Scientist: The target is a DUF6985 domain-containing protein from the PVC group: MSTDTNFLTHPPFRPMRWDADGNWDGYMELASKGMVGLTVTPLDPEVSRTPSPAQGAAYTFQLDNSPRILESILTALLPHYQEMRPKYRDFLGAEFESLMPAVRSAGELASHIDLRQVYIHPWVKDGCAYVGWLFGCTWDAEHGLGAMLHRDRVVEIGSADVSFAWAPKEADAR

The starting minibinder is: MINKYKKLYNSVKEYEDDDDEEIREAMKELKEIADELDEMGFDINNADYEGWQAYPEFLNVYYKVDMLVMLKEYEEQ

This is the structural model for those sequences.
Amino acid sequence: MSTDTNFLTHPPFRPMRWDADGNWDGYMELASKGMVGLTVTPLDPEVSRTPSPAQGAAYTFQLDNSPRILESILTALLPHYQEMRPKYRDFLGAEFESLMPAVRSAGELASHIDLRQVYIHPWVKDGCAYVGWLFGCTWDAEHGLGAMLHRDRVVEIGSADVSFAWAPKEADAR
Amino acid sequence: MINKYKKLYNSVKEYEDDDDEEIREAMKELKEIADELDEMGFDINNADYEGWQAYPEFLNVYYKVDMLVMLKEYEEQ
Repeated sequence: MSTDTNFLTHPPFRPMRWDADGNWDGYMELASKGMVGLTVTPLDPEVSRTPSPAQGAAYTFQLDNSPRILESILTALLPHYQEMRPKYRDFLGAEFESLMPAVRSAGELASHIDLRQVYIHPWVKDGCAYVGWLFGCTWDAEHGLGAMLHRDRVVEIGSADVSFAWAPKEADAR
Repeated sequence: MINKYKKLYNSVKEYEDDDDEEIREAMKELKEIADELDEMGFDINNADYEGWQAYPEFLNVYYKVDMLVMLKEYEEQ
């Protein structure tokens, strides 16, 4: 590399590139989706840029369990989706029924979301880092869809910024 | 984090004739997707992440190309 500090070679991670915003940026392949973007944020890059063992554990958990994680997200999404759906009718207009159909089960939502990015955060609980999943969704291109996770537990679901925001994670930390 | 203002297809066009066969194969796939959309009137040369969000098939192949380029840069250090 032009500098060794620009690439991470640290198992279990595949090579990643250091970005200007202070994160490791790379890719991972998940059984539930295929190729997605990966961001790993070190706790204190002035001390060390190396991901923690808890971030390694979180990374491996995604690789091993992505279908189960997606199922948990879809289950948590269903009541949220049904509550928000009436609010989108005027916004989506003629496209409402195709972009945001009435559904009876969580599985029916799978074709309307698309996983784009996984964020492995520096915050840790019980030896495993918190992880954000960022999705595109057919009903809201501007705000997207995000989930904050600890292992296969959905901590919060909402717009895309839930996947990378600070404040909801503090609420879980008790 | 994806740079939301990056012109995605334009940023990888130079790899169409790369000396790595795997990169060329991924770029051929990407070009086929982009050319089809260009025929439909989509501005493939200036679209950024927001513009490409409606086309997950493009994004999937774009991510593969960018990953292969990054790995090649890593191996060449």

Colleague: All structures and effects on binding here are a model's predictions, not measurements.

Scientist: Is the binder with D48T predicted to be better, worse or the same as the start?

Colleague: Better, so it becomes the baseline. Neither side chain at this loop position holds a steady contact. Elsewhere, binder M1 trades a hydrogen bond to target D25 for packing on F164, and binder Q53 trades one to target R116 for one to the A141 backbone. These indirect shifts don't clearly explain the gain.

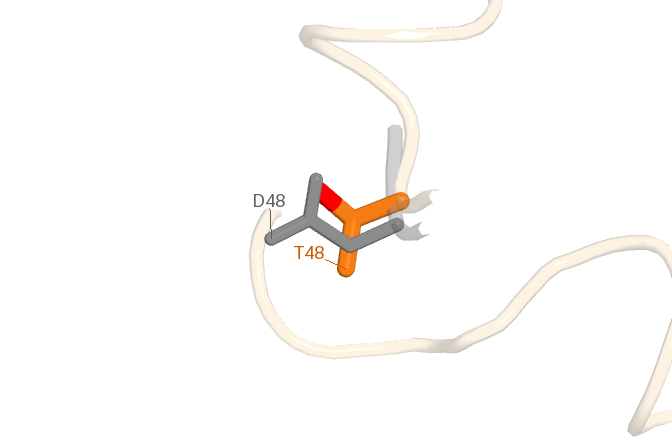
D48T, with the old side chain gray and the new one orange; target residues, otherwise blue, are too distant to appear. Here and below, any dashes link polar atoms that lie close in one sampled model; a bond that most other predictions lack is treated as absent in the text.

Scientist: Would N45Y+P56K+N60Q be worth keeping?

Colleague: Yes, predicted binding improves greatly, and this is the new baseline. In the binder's loop, Y45 rests on target A141 and E142, where asparagine had no lasting contact. On helix 3, K56 lies against target D114 as proline did, but brings a complementary charge. Binder Q60 gives up asparagine's hydrogen bond to target K33 to pack on M35 and bond to its backbone. The pose shifts, and binder Y49 leaves target R116 for S111 and H112. No single change can take the credit.

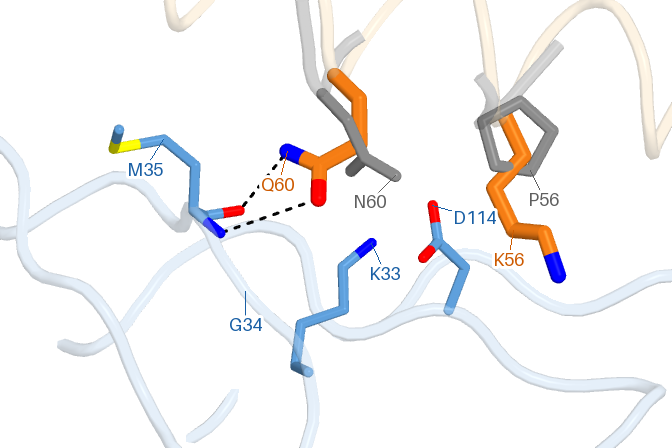
N60Q and P56K with target K33, G34, M35 and D114.

Scientist: Does K56P+Q60A+Y63I make a better binder than the baseline?

Colleague: No, a far poorer one in the prediction. Binder P56 only grazes target D114 and R116, and A60 cannot make glutamine's hydrogen bond. Binder I63 keeps target Y27 but loses tyrosine's contacts with M35, V36 and R116. The pose moves too, plausibly because helix 3 loosens at several points together.

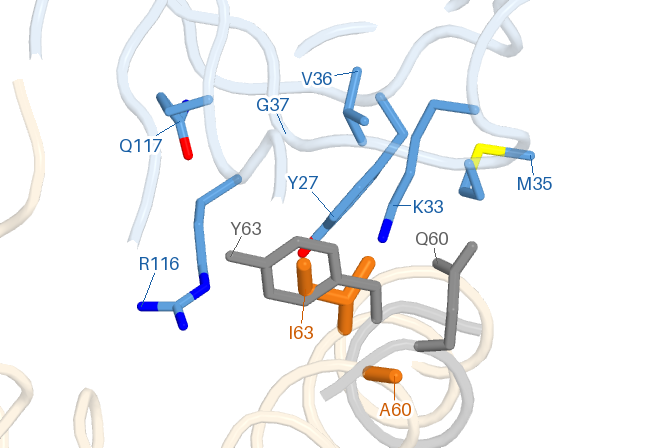
Y63I and Q60A with target residues including Y27, M35, V36 and R116.

Scientist: Should W52F be considered a downgrade?

Colleague: Yes, a predicted downgrade. The tryptophan on helix 3 sits against target H112, I113, D114, C137 and T138. Phenylalanine keeps these neighbours and adds G136, while binder Y49 loses target T138. The larger ring may simply fill this site better.

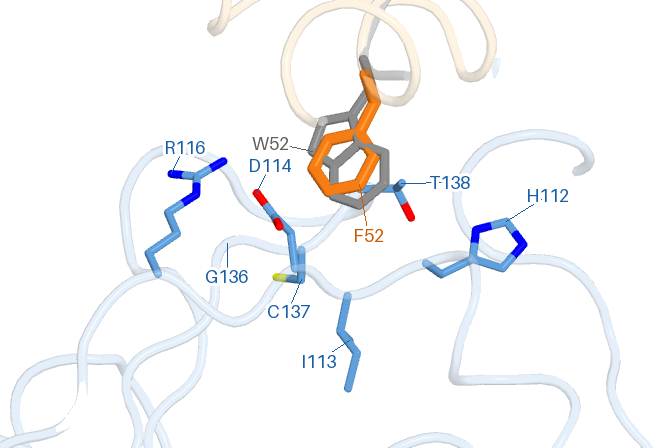
W52F with target residues including H112, I113, D114, C137 and T138.

Scientist: Is D66M better, worse or the same?

Colleague: Far worse, by prediction. The aspartate on helix 3 lies against target Y27 and hydrogen-bonds to it. With methionine, the model cannot place the binder reliably, so new contacts are unknown. Losing a good hydrogen-bond acceptor is a likely cause.

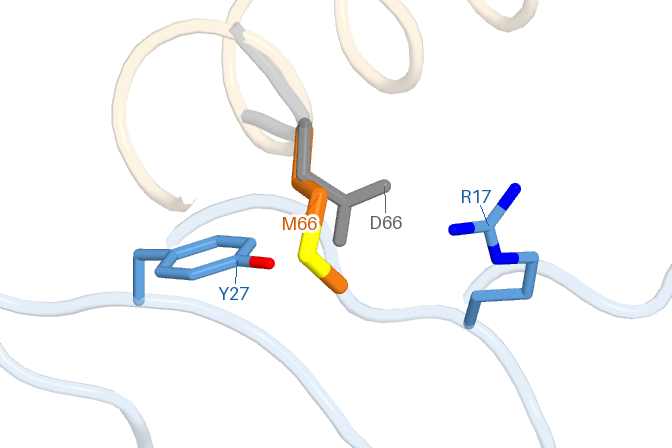
D66M overlaid on the earlier pose, with target R17 and Y27.

Scientist: If D66E+E73K+Y74F were adopted, would it be worth keeping?

Colleague: No, expected binding falls sharply, and no dependable pose emerges. Glutamate lengthens the side chain that bonds to target Y27, lysine reverses the charge that pairs with target R17, and phenylalanine removes the hydroxyl from the ring on target F7, T9 and P15. Any of these helix 3 changes could be responsible.

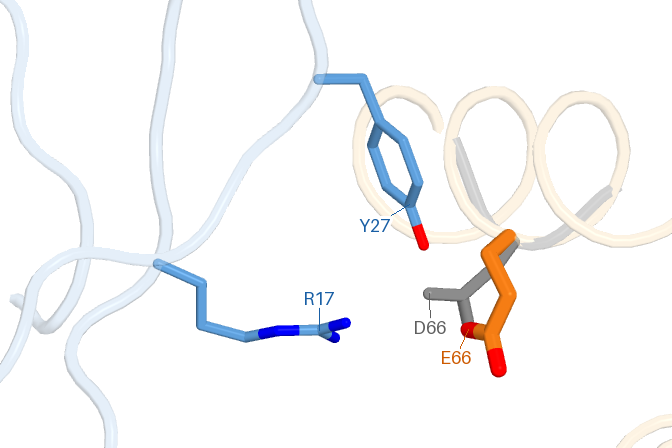
D66E overlaid on the earlier pose, with target R17 and Y27.

Scientist: Is the M67A design a better binder?

Colleague: No, it is predicted to be much poorer. Alanine on helix 3 still touches target Y27 and M35, but binder Q60 loses its bond to the target's M35 backbone, and binder L71 leaves target P15. Methionine's long hydrophobic side chain probably helps seat the helix.

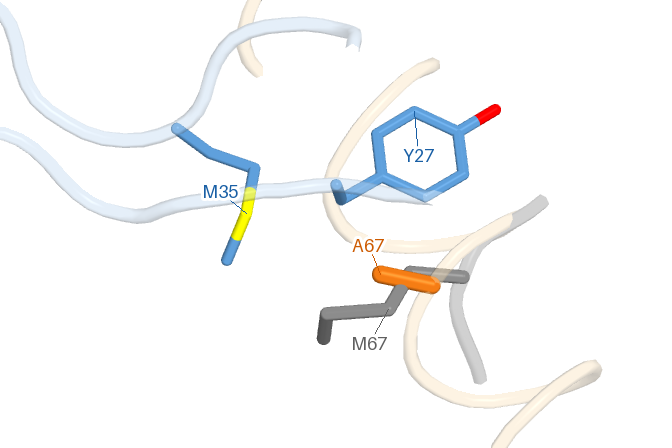
M67A with target Y27 and M35.

Scientist: Does Y45I+L59I+E73F count as a downgrade?

Colleague: Yes, a large one in the model, which leaves the binder's placement uncertain. In the baseline, these positions supply packing on target A141 and E142, packing on R116, and the salt bridge to R17, respectively. Phenylalanine cannot form that bridge, and isoleucine suits a helix less well than leucine, but the effects can't be separated.

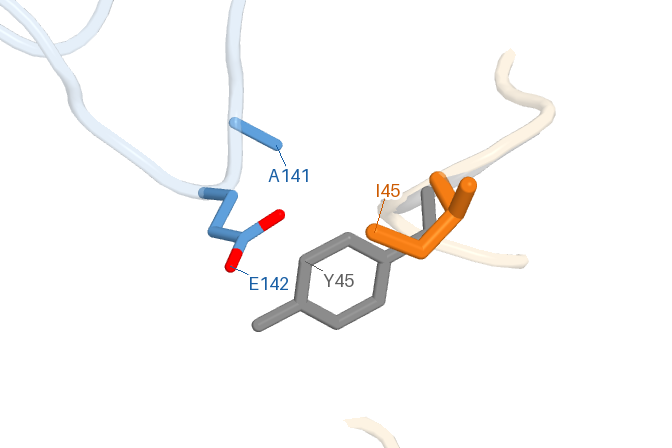
Y45I overlaid on the earlier pose, with target A141 and E142.

Scientist: How does Q60V compare: better, worse or the same?

Colleague: Much worse as computed, with no trustworthy pose. Glutamine reaches from helix 3 to the backbone of target M35. Valine is short, branched and nonpolar, so it presumably lacks both the reach and the hydrogen-bonding group this spot favors.

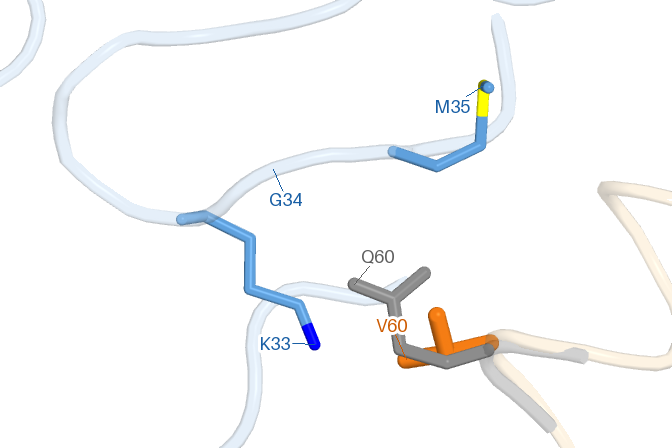
Q60V overlaid on the earlier pose, with target K33, G34 and M35.

Scientist: Would Y49F+D66S+Y74D be worth adopting?

Colleague: No, predicted binding declines steeply, and the new contacts can't be read reliably. Binder Y49, which bonds to the target's S111 backbone, loses its hydroxyl. Serine shortens the partner of target Y27, and aspartate replaces the ring on target F7, T9 and P15 with a charge. Each could plausibly hurt.

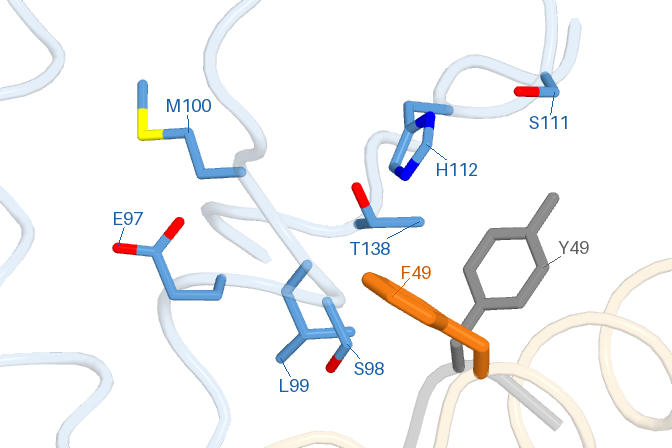
Y49F overlaid on the earlier pose, with target residues including L99, S111, H112 and T138.

Scientist: Does Y45H+Y49F+K56D bind better than the baseline?

Colleague: No, it is modelled as a poorer binder. Its H45 only brushes target A141, and its F49 stays on target H112 and T138 without the bond to S111. Binder D56 gains a salt bridge to target R116 but puts a negative charge beside D114. Binder W52 also loses target H112, I113 and D114. Repulsion may contribute, though it isn't isolated here.

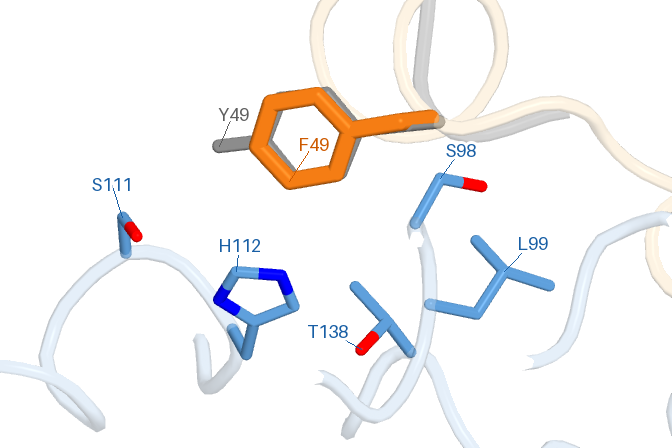
Y49F with target S98, L99, S111, H112 and T138.

Scientist: Is T48D+Y63I+Y74L a step down?

Colleague: Yes, a big predicted step down. Binder position 48 skims target E95 and L99 either way. Binder I63 retains target Y27, M35 and V36 but loses R116, while binder L74 retains target F7 and P15 but loses T9. The smaller side chains may fit less well, and the design also undoes the favorable D48T.

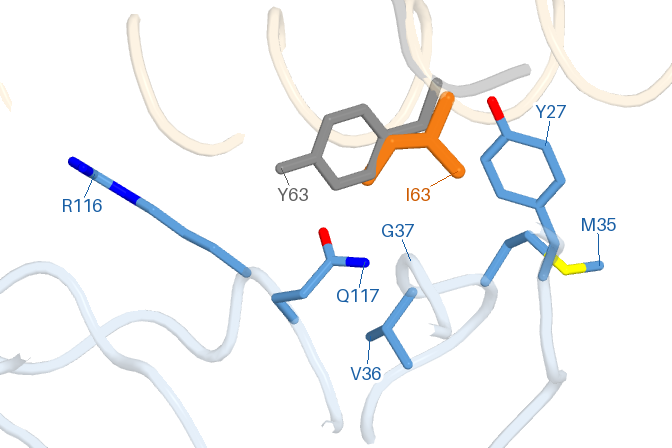
Y63I with target residues including Y27, M35, V36 and R116.

Scientist: Is D43N better, worse or no different?

Colleague: Worse, according to the prediction. Neither residue in this binder loop has a persistent contact with the target. Binder Y63 stops packing on target R116, but the contacts don't explain why removing this charge matters.

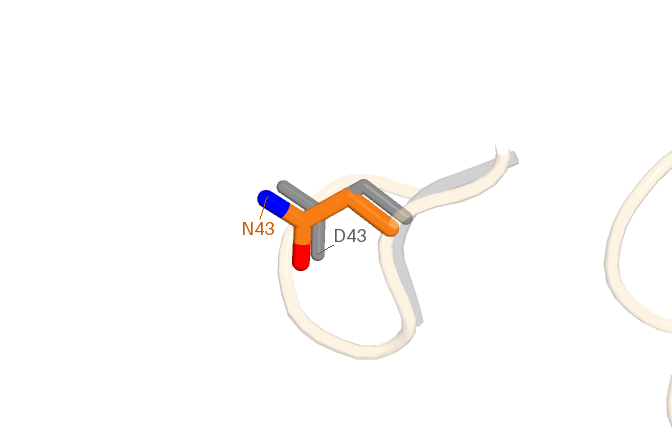
D43N, with no target residue near enough to draw.

Scientist: Would M67G be a change to keep?

Colleague: No, computed binding drops a long way. Glycine hardly reaches target Y27 and M35, binder Q60 again loses its bond to target M35, and binder Y74 leaves target F7. Together with M67A, this suggests that bulk matters here, and glycine may also weaken the helix.

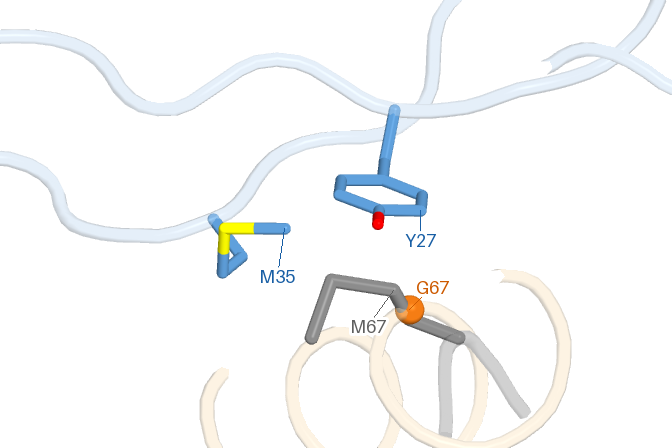
M67G with target Y27 and M35.

Scientist: Is the Y63R version a better binder?

Colleague: Yes, it is predicted to be better, and it becomes the baseline. Arginine preserves the packing on target Y27, M35 and V36, but leaves R116 and hydrogen-bonds to the M35 backbone instead. Binder Q60 adds a bond to the target's K33 backbone. Arginine and tyrosine both offer a packing surface with a polar tip, which may suit this strand better than isoleucine, although that was never changed alone.

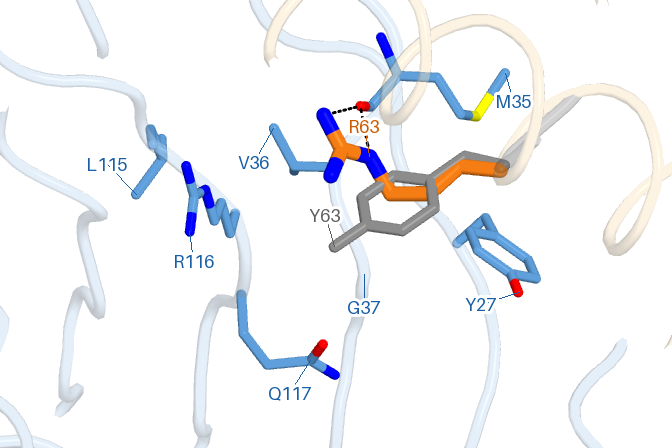
Y63R with target residues including Y27, M35, V36 and R116.

Scientist: Should D66G be considered a downgrade from that baseline?

Colleague: Yes, a severe predicted downgrade, without a credible pose. Glycine removes the side chain that packs and bonds with target Y27. Since helix-friendly methionine also fares badly, the lost interaction seems a better explanation than flexibility alone.

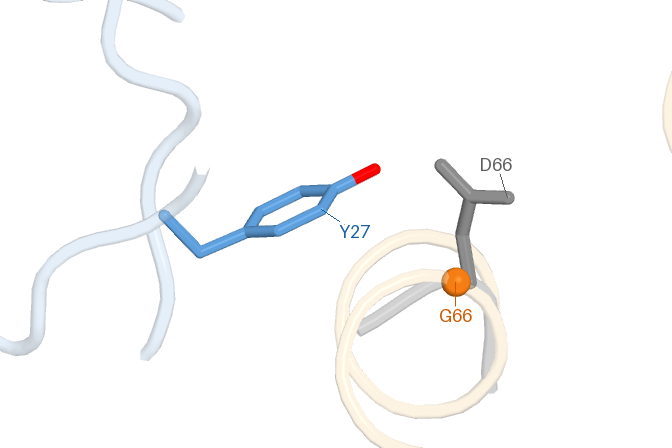
D66G overlaid on the earlier pose, with target Y27.

Scientist: Is Y45N better, worse or the same?

Colleague: About the same in the model, so the baseline keeps tyrosine. Asparagine gives up the loop's packing on target A141 and E142, while binder Q60 gains packing on target M35. The tyrosine therefore looks dispensable in this baseline, despite arriving as part of a large improvement.

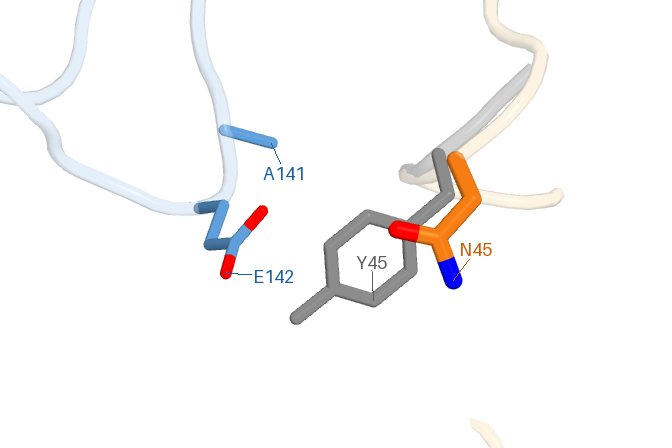
Y45N with target A141 and E142.

Scientist: If Y55H were adopted, would it be worth keeping?

Colleague: Not especially; predicted binding barely changes, and the baseline stays. Either ring on helix 3 makes only glancing contact with target R116, which may explain the tolerance. Binder Q60 loses its packing on target G34 at no evident cost.

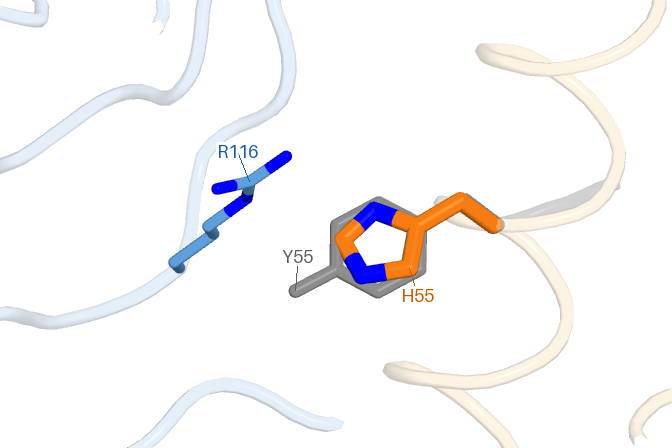
Y55H with target R116.

Scientist: Which design is best overall?

Colleague: The one carrying N45Y+D48T+P56K+N60Q+Y63R. It is predicted to bind far better than the start, with a confidently modelled interface: MINKYKKLYNSVKEYEDDDDEEIREAMKELKEIADELDEMGFDIYNATYEGWQAYKEFLQVYRKVDMLVMLKEYEEQ

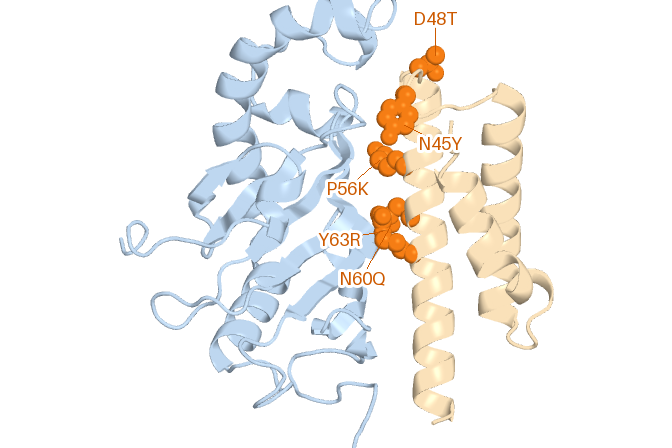
The final complex, with the target pale blue, the binder pale orange and side chains that differ from the start as orange spheres.

Scientist: What does this target want from a binder?

Colleague: The predictions favor an interface carried by helix 3, mixing close packing with hydrogen bonds to the target's backbone. Single changes give the clearest evidence: a large aromatic at binder position 52 against target H112 to D114, long polar side chains at 60 and 63 for the strand around target M35, aspartate at 66 for target Y27, and methionine's bulk at 67 against target Y27 and M35. In the binder's loop, D43 and T48 are favored for unclear reasons.

Combined changes suggest, less firmly, keeping binder Y49 by target S111, K56 by target D114, E73 paired with target R17, and Y74 on target F7, T9 and P15. Binder positions 45 and 55 show some tolerance. The predictions argue against shrinking 52 or 67, making 60 short and nonpolar, replacing D66 and, more tentatively, placing a negative charge beside target D114.